Engineer: The target is an AMP-binding enzyme family protein from Actinomycetes, possibly a single domain of it.

Target sequence: MSFKSPYPDVEIPNLSVYDFLFGQVSDADLDRPALIDGGSGAETTYRALIGQVDAVAGALAARGLAVGDVAALHSPNVPAFASVLHGILRAGGTATTINALYNAEDIAKQLTDSKATFLFTVSPLLPQARAAAEQVGIPADRVIVLDGAEGHPSLRDLLTQGAPAPRSASTRPPTSRCCRTRRAPPAAPRV

Starting minibinder: MARVDIELGDSRMIFLASDEIAEALARTYAFFFRARVIVSSRGRKLEFRYDEEERGVYPRKIS

A model of the two together, with the target as the first chain:
Amino acid sequence: MSFKSPYPDVEIPNLSVYDFLFGQVSDADLDRPALIDGGSGAETTYRALIGQVDAVAGALAARGLAVGDVAALHSPNVPAFASVLHGILRAGGTATTINALYNAEDIAKQLTDSKATFLFTVSPLLPQARAAAEQVGIPADRVIVLDGAEGHPSLRDLLTQGAPAPRSASTRPPTSRCCRTRRAPPAAPRV
Amino acid sequence: MARVDIELGDSRMIFLASDEIAEALARTYAFFFRARVIVSSRGRKLEFRYDEEERGVYPRKIS
């Protein structure tokens, strides 16, 4: 099984990644553990993880993350970035990861080179991240501080915003809304 | 079922997923975070890493 990869090359930024990873979880599996924090041992079910991913995607879309936009992830060493990464992908964006040890100048260079329009960071790293965001023109309301900081949205703010996740552009949405025009297999042949 | 061990700097997180989904998760985290990812299934282990020279994720059997 592990020798049969559906993606020998990486096409992870594909808009359908969310649907592939989470779109076919059965009702019986929704309350099973999906994710375990290696430090604390805390478990997150598929139901909770999918809900977090959808909430992040909806919040980012409502805040102006467009399909094809880049979000930067600064200090990806926290488990909360699982819902953030997949939320970005769910919204049709992609990610670039920034080394936690970068100073503001290096962060700003990567933000510019990637054309990132959002920056995710954590409060201990915020001074460098804020300086970089100001330099490149990312406004404070698009600098997300996962654990919270004055003047910036937090992960909890995204999770509680209540914005619906945007419609996926993948093959996930069936053709169920077609009238009489039966096109039984819009399912493109997969390689 | 498979177990996906993702090493993110000093943090570690674990996904529990079907074998097909486990490989996709491993490739995702190796690609985006340059994470070291170990997929364990039915007594076999694969390590997923991003190769900077080849600019891609390449699995390696480790047991």

Analyst: All structures and outcomes here are computed predictions, with no assay measurements behind them.

Engineer: Does swapping the binder's Leu8 to Gln compromise recognition of the target?

Analyst: No, predicted recognition improves. Leu8, in the first strand, rests against Asn77 in a target loop, while Gln8 lies against neighbouring Val78. The binder shifts, adding packing between its Ser11 and the target's Asn77, and between its Phe15 and the target's Leu49. A polar amide may suit the loop's backbone groups better than a hydrocarbon does. This becomes the working design.

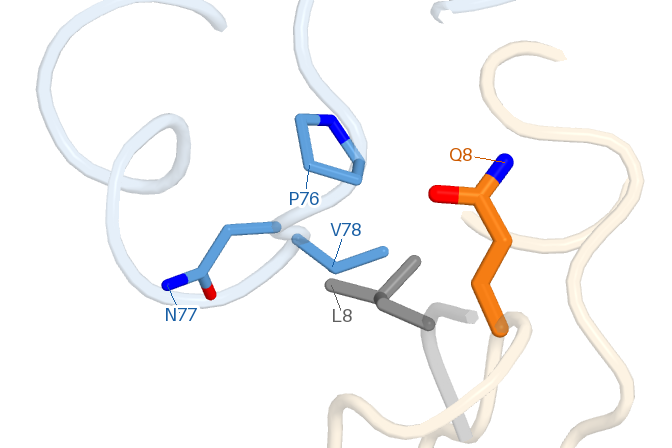
Leu8 to Gln beside the target's Pro76, Asn77 and Val78, with the old side chain gray, the new one orange and target residues blue. These views use one predicted model apiece and draw its polar contacts as dashes; the text follows the consensus of the predictions, so the two can differ.

Engineer: Verdict on Arg12 to Lys together with Pro59 to Ser?

Analyst: Beneficial in the predictions, and both swaps are kept. In the second strand, Lys12 retains arginine's positive charge, its packing on the target's Gly38 and its backbone hydrogen bond to that residue. Position 59, in the fifth strand, has no lasting target contact either way. The binder's Phe15 gains the target's Ala34 as the pose adjusts, but neither swap can be credited alone.

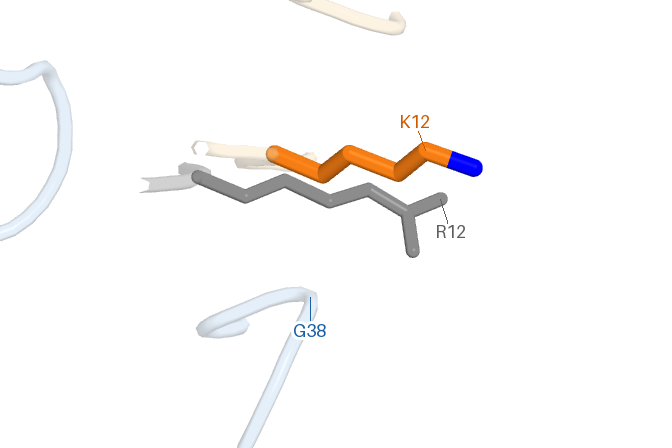
Arg12 to Lys beside the target's Gly38.

Engineer: Is Phe15 to Tyr a favourable change for binding?

Analyst: No, it is predicted to be unfavourable, so Phe15 stays. From the second strand, its ring nestles among the target's Phe22, Ala34, Leu35, Tyr46 and Leu49. Tyrosine hydrogen-bonds to the target's His86, but keeps only Leu35 and Leu49 from that packing. Accommodating a hydroxyl in this largely nonpolar pocket seems to cost more than the new bond returns.

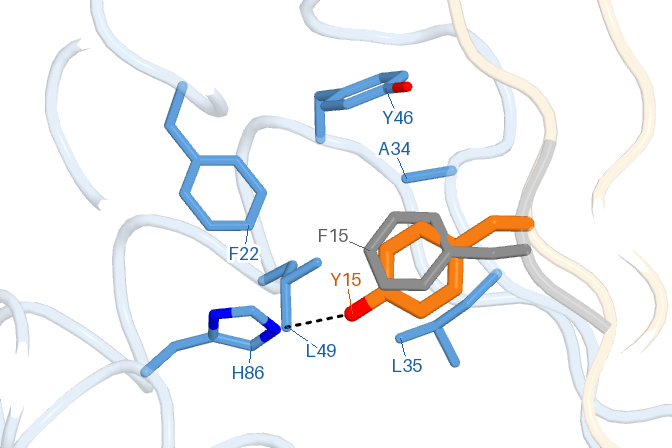
Phe15 to Tyr among the target's Phe22, Ala34, Leu35, Tyr46, Leu49 and His86.

Engineer: Could Gln8 to Ile, with Glu23 to Gln, weaken the interaction?

Analyst: Yes, the predicted weakening is large, and both are dropped. In the working design, Gln8 now hydrogen-bonds to the backbone of the target's Pro76 and Val78, besides packing on Val78. Isoleucine's side chain cannot form such bonds and only grazes Pro76 and Asn77. The binder's Phe15 also loses the target's Ala34, and its Phe33 loses Val78. Position 23, in the helix, stays off the target, so the missing amide at position 8 is the likelier cause, though the pair leaves that unproven.

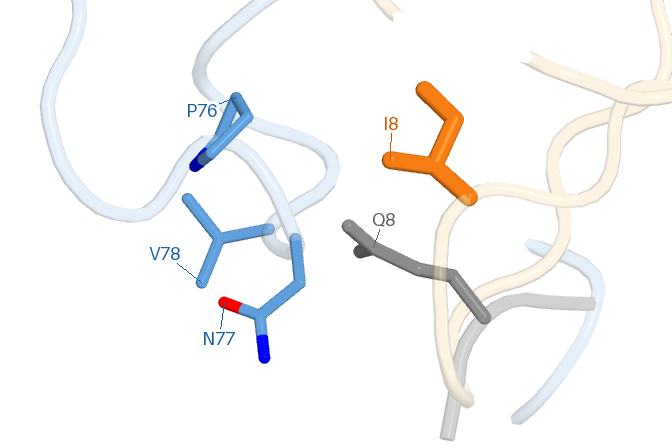
Gln8 to Ile beside the target's Pro76, Asn77 and Val78.

Engineer: Does Arg27 to Glu compromise recognition?

Analyst: No, predicted recognition is essentially unaffected. Arg27, on the helix, only brushes the target's Tyr7, and glutamate makes no lasting contact. Tolerating a charge reversal suggests that this position contributes little to the interface. The working design keeps Arg27.

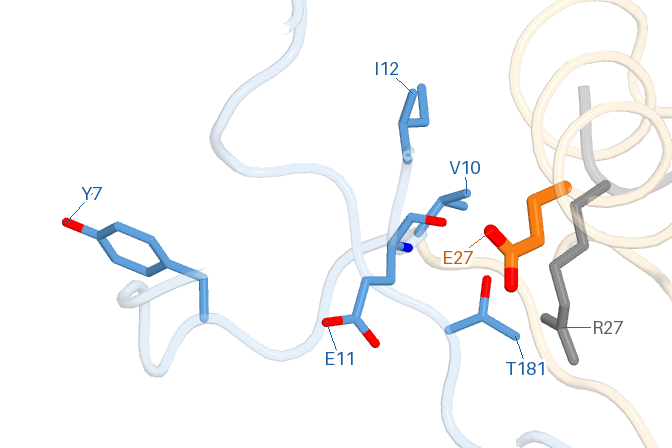
Arg27 to Glu near the target's Tyr7, Val10, Glu11, Ile12 and Thr181.

Engineer: Verdict on Glu20 to Arg with Ser59 to Pro?

Analyst: Neutral as modelled, and neither is adopted. On the helix, Glu20 skims the target's Gln24, whereas the longer arginine hydrogen-bonds to it. Such a bond may be worth little where water competes for it. Restoring Pro59 brings no steady contact and no evident penalty, which hints that Lys12 mattered more in the earlier pair, although Arg20 could be masking a loss.

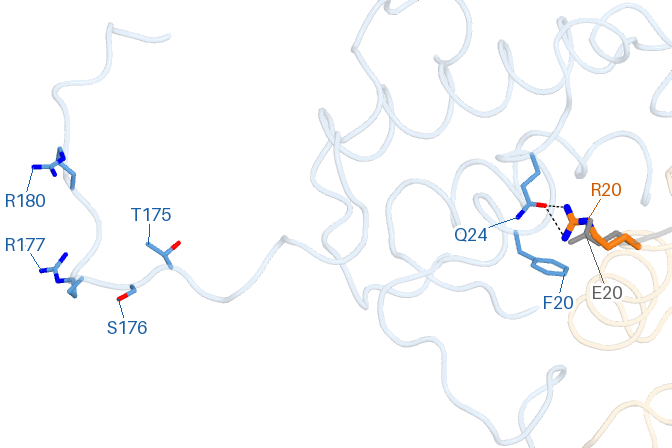
Glu20 to Arg near the target's Phe20, Gln24, Arg177 and Arg180.

Engineer: Are Glu23 to Asp and Phe31 to Leu favourable together?

Analyst: They are predicted to be neither favourable nor harmful. Both sit in the helix. Position 23 stays acidic and out of contact. Phe31 has no regular partner on the target, while Leu31 packs against Val191 at the very end of the target chain. A terminal residue may be too mobile to offer much grip. The working design is unchanged.

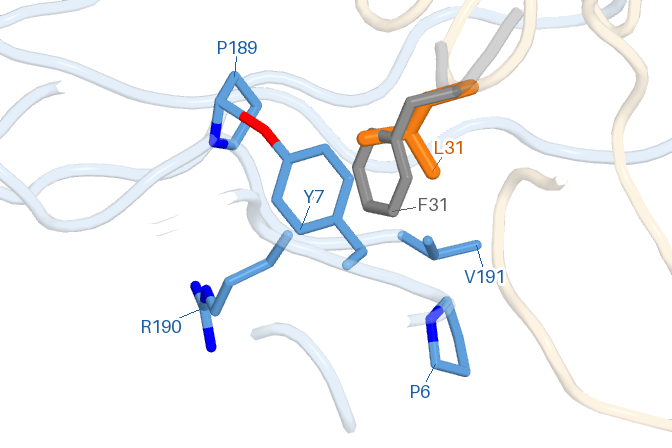
Phe31 to Leu near the target's Pro6, Tyr7, Pro189, Arg190 and Val191.

Engineer: Could Thr28 to Ile weaken the interaction?

Analyst: Unlikely; it is predicted to strengthen it, and Ile28 joins the working design. Both side chains make only glancing contact from the helix with the target's Val17, Leu21 and Leu85, so direct packing does not explain the gain. Isoleucine does remove a hydroxyl from nonpolar surroundings, and it generally suits a helix better than threonine. That may help seat the helix, where Tyr29 now packs on the target's Ala82 and Phe33 on its Asn77.

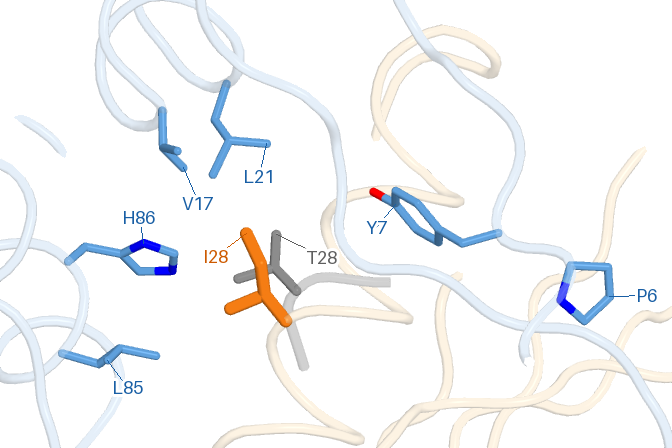
Thr28 to Ile near the target's Val17, Leu21, Leu85 and His86.

Engineer: Does Phe33 to His compromise recognition?

Analyst: Yes, predicted recognition suffers, so Phe33 stays. This helix residue packs against the target's Pro76, Asn77, Val78, Phe81 and Leu85. The smaller, more polar histidine gains a hydrogen bond to the Asn77 backbone but gives up Val78 and Leu85. The binder's Ile6 and Ser11 also form bonds to Asn77, while Ile6 leaves Val78 and Gln8 loses its bonds to the loop. The new polar contacts apparently cannot replace the original fit.

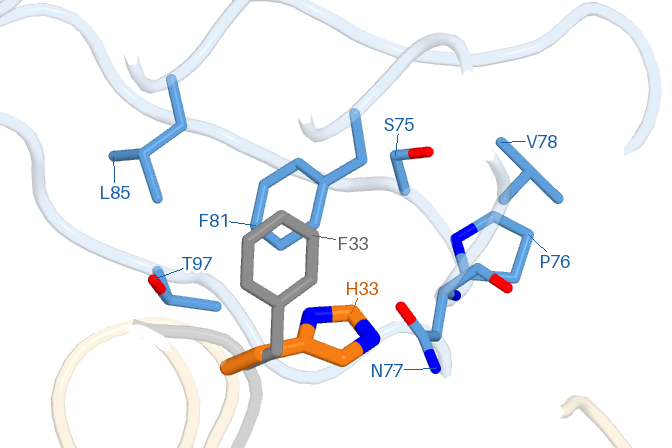
Phe33 to His among the target's Pro76, Asn77, Val78, Phe81 and Leu85.

Engineer: Verdict on Phe32 to Ser?

Analyst: Detrimental by prediction, and it is set aside. Phe32 reaches from the helix to the target's Leu85 and Ala95, while its backbone hydrogen-bonds to Thr97. Serine preserves that bond and the Leu85 contact but loses Ala95. Despite some new packing elsewhere, the binder's Ile6 and Met13 come away from the target's Val78, and Gln8 loses its bond to Pro76. The ring's bulk probably helps hold the whole binder in position.

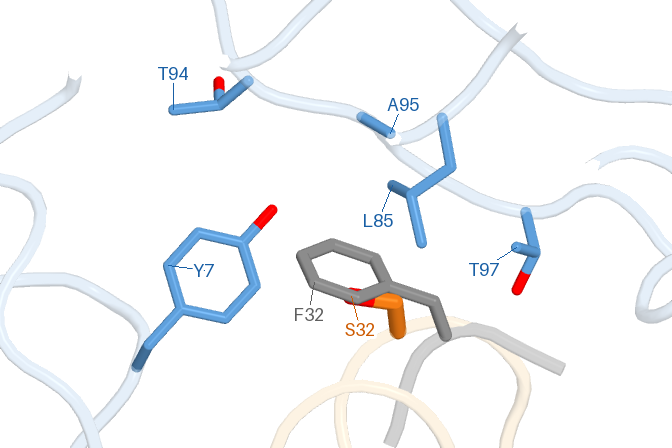
Phe32 to Ser near the target's Tyr7, Leu85, Thr94, Ala95 and Thr97.

Engineer: Would Ile14 to Val with Leu25 to Ile be favourable for binding?

Analyst: The pair is predicted to be neutral and is not carried forward. Position 14, in the second strand, pairs with the target's Ile36 through the backbone, which valine does equally well. In the helix, Leu25 packs on the target's Leu21, whereas isoleucine only brushes it. The binder's Lys12 also loses its packing on the target's Gly38. These conservative swaps seem to leave enough of the fit intact.

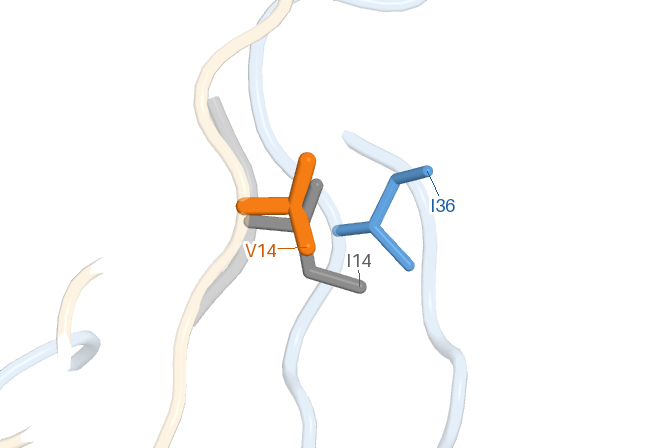
Ile14 to Val beside the target's Ile36.

Engineer: Could Val57 to Met weaken the interaction?

Analyst: Unlikely; predicted binding stays similar. Val57, in the fifth strand, lies just within reach of the target's Pro186, and the more flexible methionine finds no steady partner. There appears to be little to lose at this fringe of the interface. The working design retains Val57.

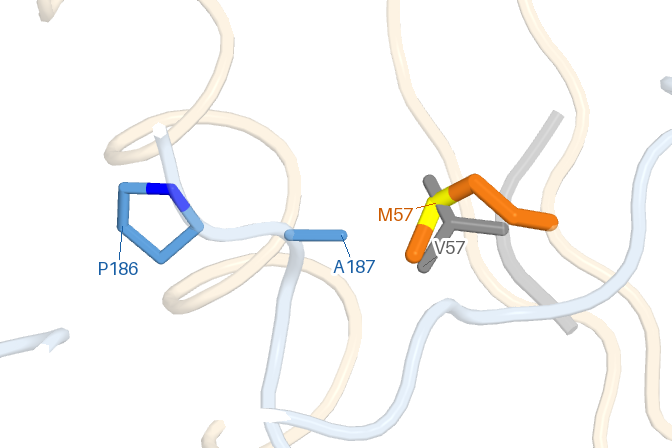
Val57 to Met near the target's Pro186 and Ala187.

Engineer: Do Lys12 to Ile and Ile21 to Trp together compromise recognition?

Analyst: Yes, predicted recognition is badly compromised, and both are discarded. Ile12 keeps the packing and backbone bond with the target's Gly38, though the charge is gone. On the helix, Ile21 fits against the target's Phe20 and Leu21, while tryptophan keeps Phe20 but trades Leu21 for Gln24. The binder's Tyr29 and Phe33 pick up contacts, yet its Ile6 and Gln8 lose their hold on the target loop. The bulky ring may push the helix out of place, but the swap at position 12 could share the blame.

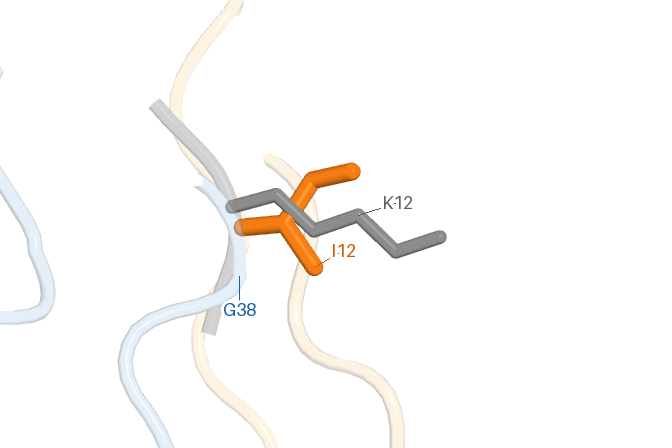
Lys12 to Ile beside the target's Gly38.

Engineer: Verdict on Arg60 to Met?

Analyst: Neutral in the predictions, so Arg60 remains. In the fifth strand, arginine has no lasting target contact, and methionine merely grazes the target's Pro186. The binder's Phe31 gains packing on the target's Cys178, while its Lys12 loses packing on Gly38. The charge at position 60 seems dispensable for binding.

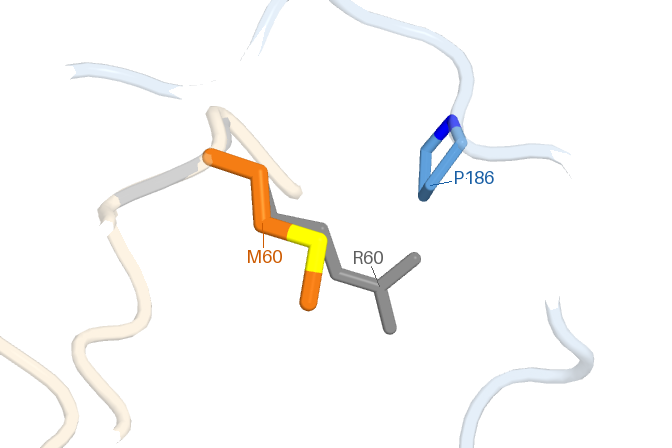
Arg60 to Met near the target's Pro186, with the old binder laid onto the new pose.

Engineer: Is Phe33 to Lys a favourable change?

Analyst: No, the prediction is unfavourable, and Phe33 is retained. Lysine hydrogen-bonds to the backbone of the target's Ser75 and still packs on Asn77 and Phe81, but loses Pro76, Val78 and Leu85. The binder's Ile6, Ser11 and Met13 gain contacts with Asn77, while Ile6 leaves Val78 and Gln8 loses its loop bonds. As with histidine, a polar bond seems a poor exchange for a broad nonpolar ring.

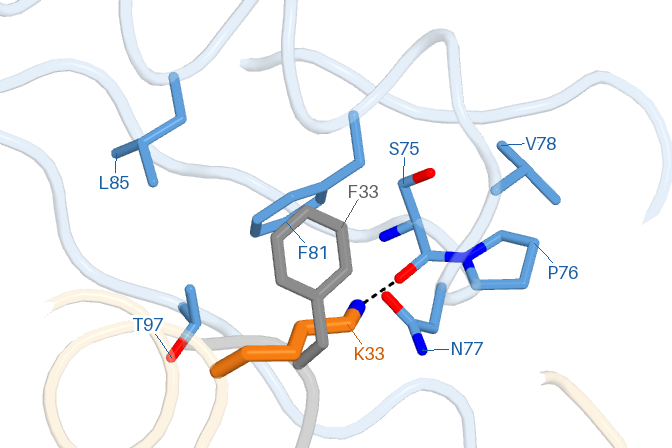
Phe33 to Lys among the target's Ser75, Pro76, Asn77, Val78, Phe81 and Leu85.

Engineer: Could Glu20 to Ser with Glu53 to Phe weaken the interaction?

Analyst: Unlikely; it is expected to stay about the same. Helix position 20 only skims the target's Phe20, whether it holds glutamate or serine. Position 53 sits in a binder loop, where neither side chain engages the target, so the added ring has no target surface to cover. Neither swap is kept.

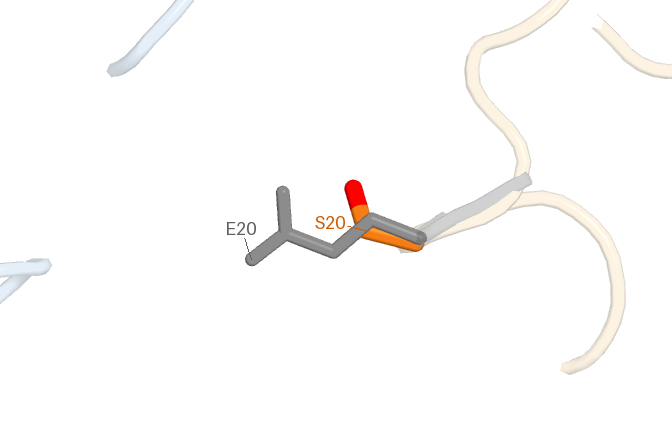
Glu20 to Ser, with no target residue close enough to be drawn.

Engineer: Does Leu25 to Met, combined with Phe33 to Met, compromise recognition?

Analyst: Yes, predicted recognition declines, and the working design stands. Met25 keeps the target's Leu21 and also reaches Phe22 and His86. Met33 holds Pro76, Phe81 and Leu85 but loses Asn77 and Val78. Along the helix, Ile28 gains the target's Leu21 and Ile21 loses its Phe20. The swaps cannot be separated, but every replacement of Phe33 loses its Val78 contact, suggesting that ring shape matters as well as nonpolar character.

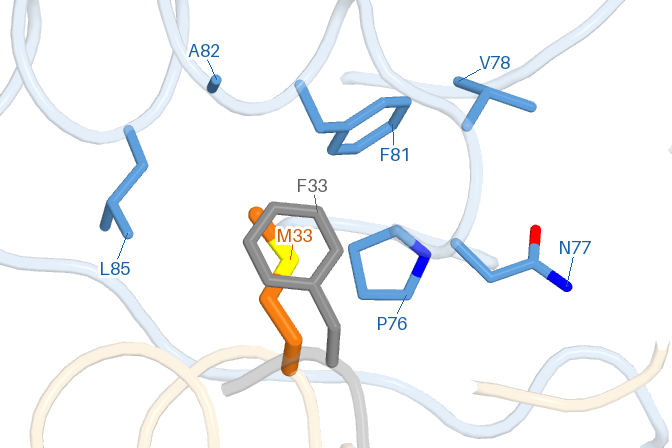
Phe33 to Met among the target's Pro76, Asn77, Val78, Phe81, Ala82 and Leu85.

Engineer: Verdict on Leu25 to Tyr?

Analyst: Detrimental as modelled, so Leu25 stays. Tyrosine still packs on the target's Leu21 but gains no partner for its extra bulk. The binder shifts, bringing its Ile28 onto the target's Leu21 and its Ser11 onto Asn77, while Ile6 leaves Val78 and Gln8 loses its bonds to Pro76 and Val78. A large ring here probably disturbs the seating of the helix and, through it, the first strand.

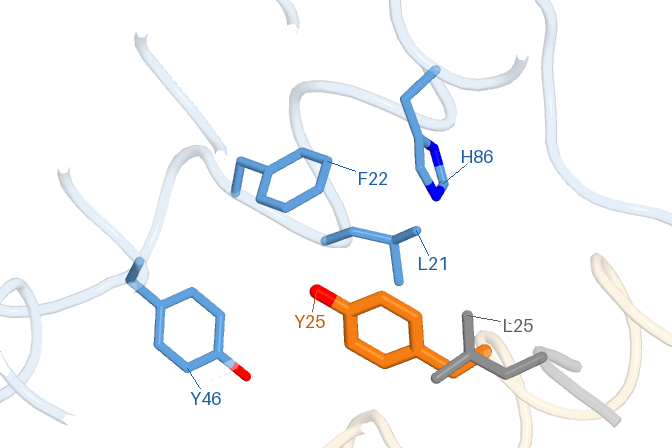
Leu25 to Tyr near the target's Leu21, Phe22, Tyr46 and His86.

Engineer: Which design comes out best overall?

Analyst: The one carrying Leu8 to Gln, Arg12 to Lys, Thr28 to Ile and Pro59 to Ser. It is predicted to bind far better than the start, with a confidently modelled interface.

Its sequence is: MARVDIEQGDSKMIFLASDEIAEALARIYAFFFRARVIVSSRGRKLEFRYDEEERGVYSRKIS

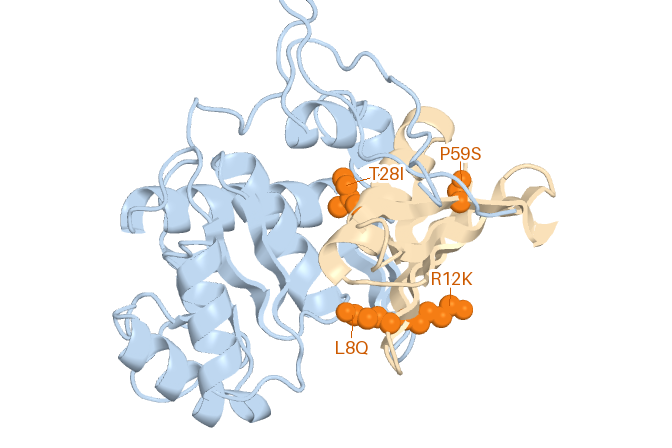
The whole final complex, with the target pale blue, the binder pale orange and side chains that differ from the start as orange spheres.

Engineer: What does this target want from a binder?

Analyst: The predictions favor a strand whose backbone pairs with the target's Gly38, Ile36 and Ala34, through binder positions 12, 14 and 16. Between them, nonpolar Met13 and Phe15 pack against the target, with Phe15 preferred to tyrosine. At position 8 they favor glutamine, which can bond to the backbone of the target's Pro76 and Val78, with Ile6 packing alongside.

On the binder's helix, they favor medium aliphatic side chains at 21, 25 and 28, facing the target's Phe20 and Leu21 region. Tyr29 bonds to the target's His86, and phenylalanines at 32 and 33 cover the surface around its Leu85.

They weigh against trading the phenylalanines at 15, 32 or 33 for polar side chains, even when a hydrogen bond appears, and against a bulky ring at 25 or possibly 21. Swaps at binder positions 20, 27, 31, 53, 57 and 60 make little predicted difference, while many of the poorer candidates loosen Gln8's hold on the target loop.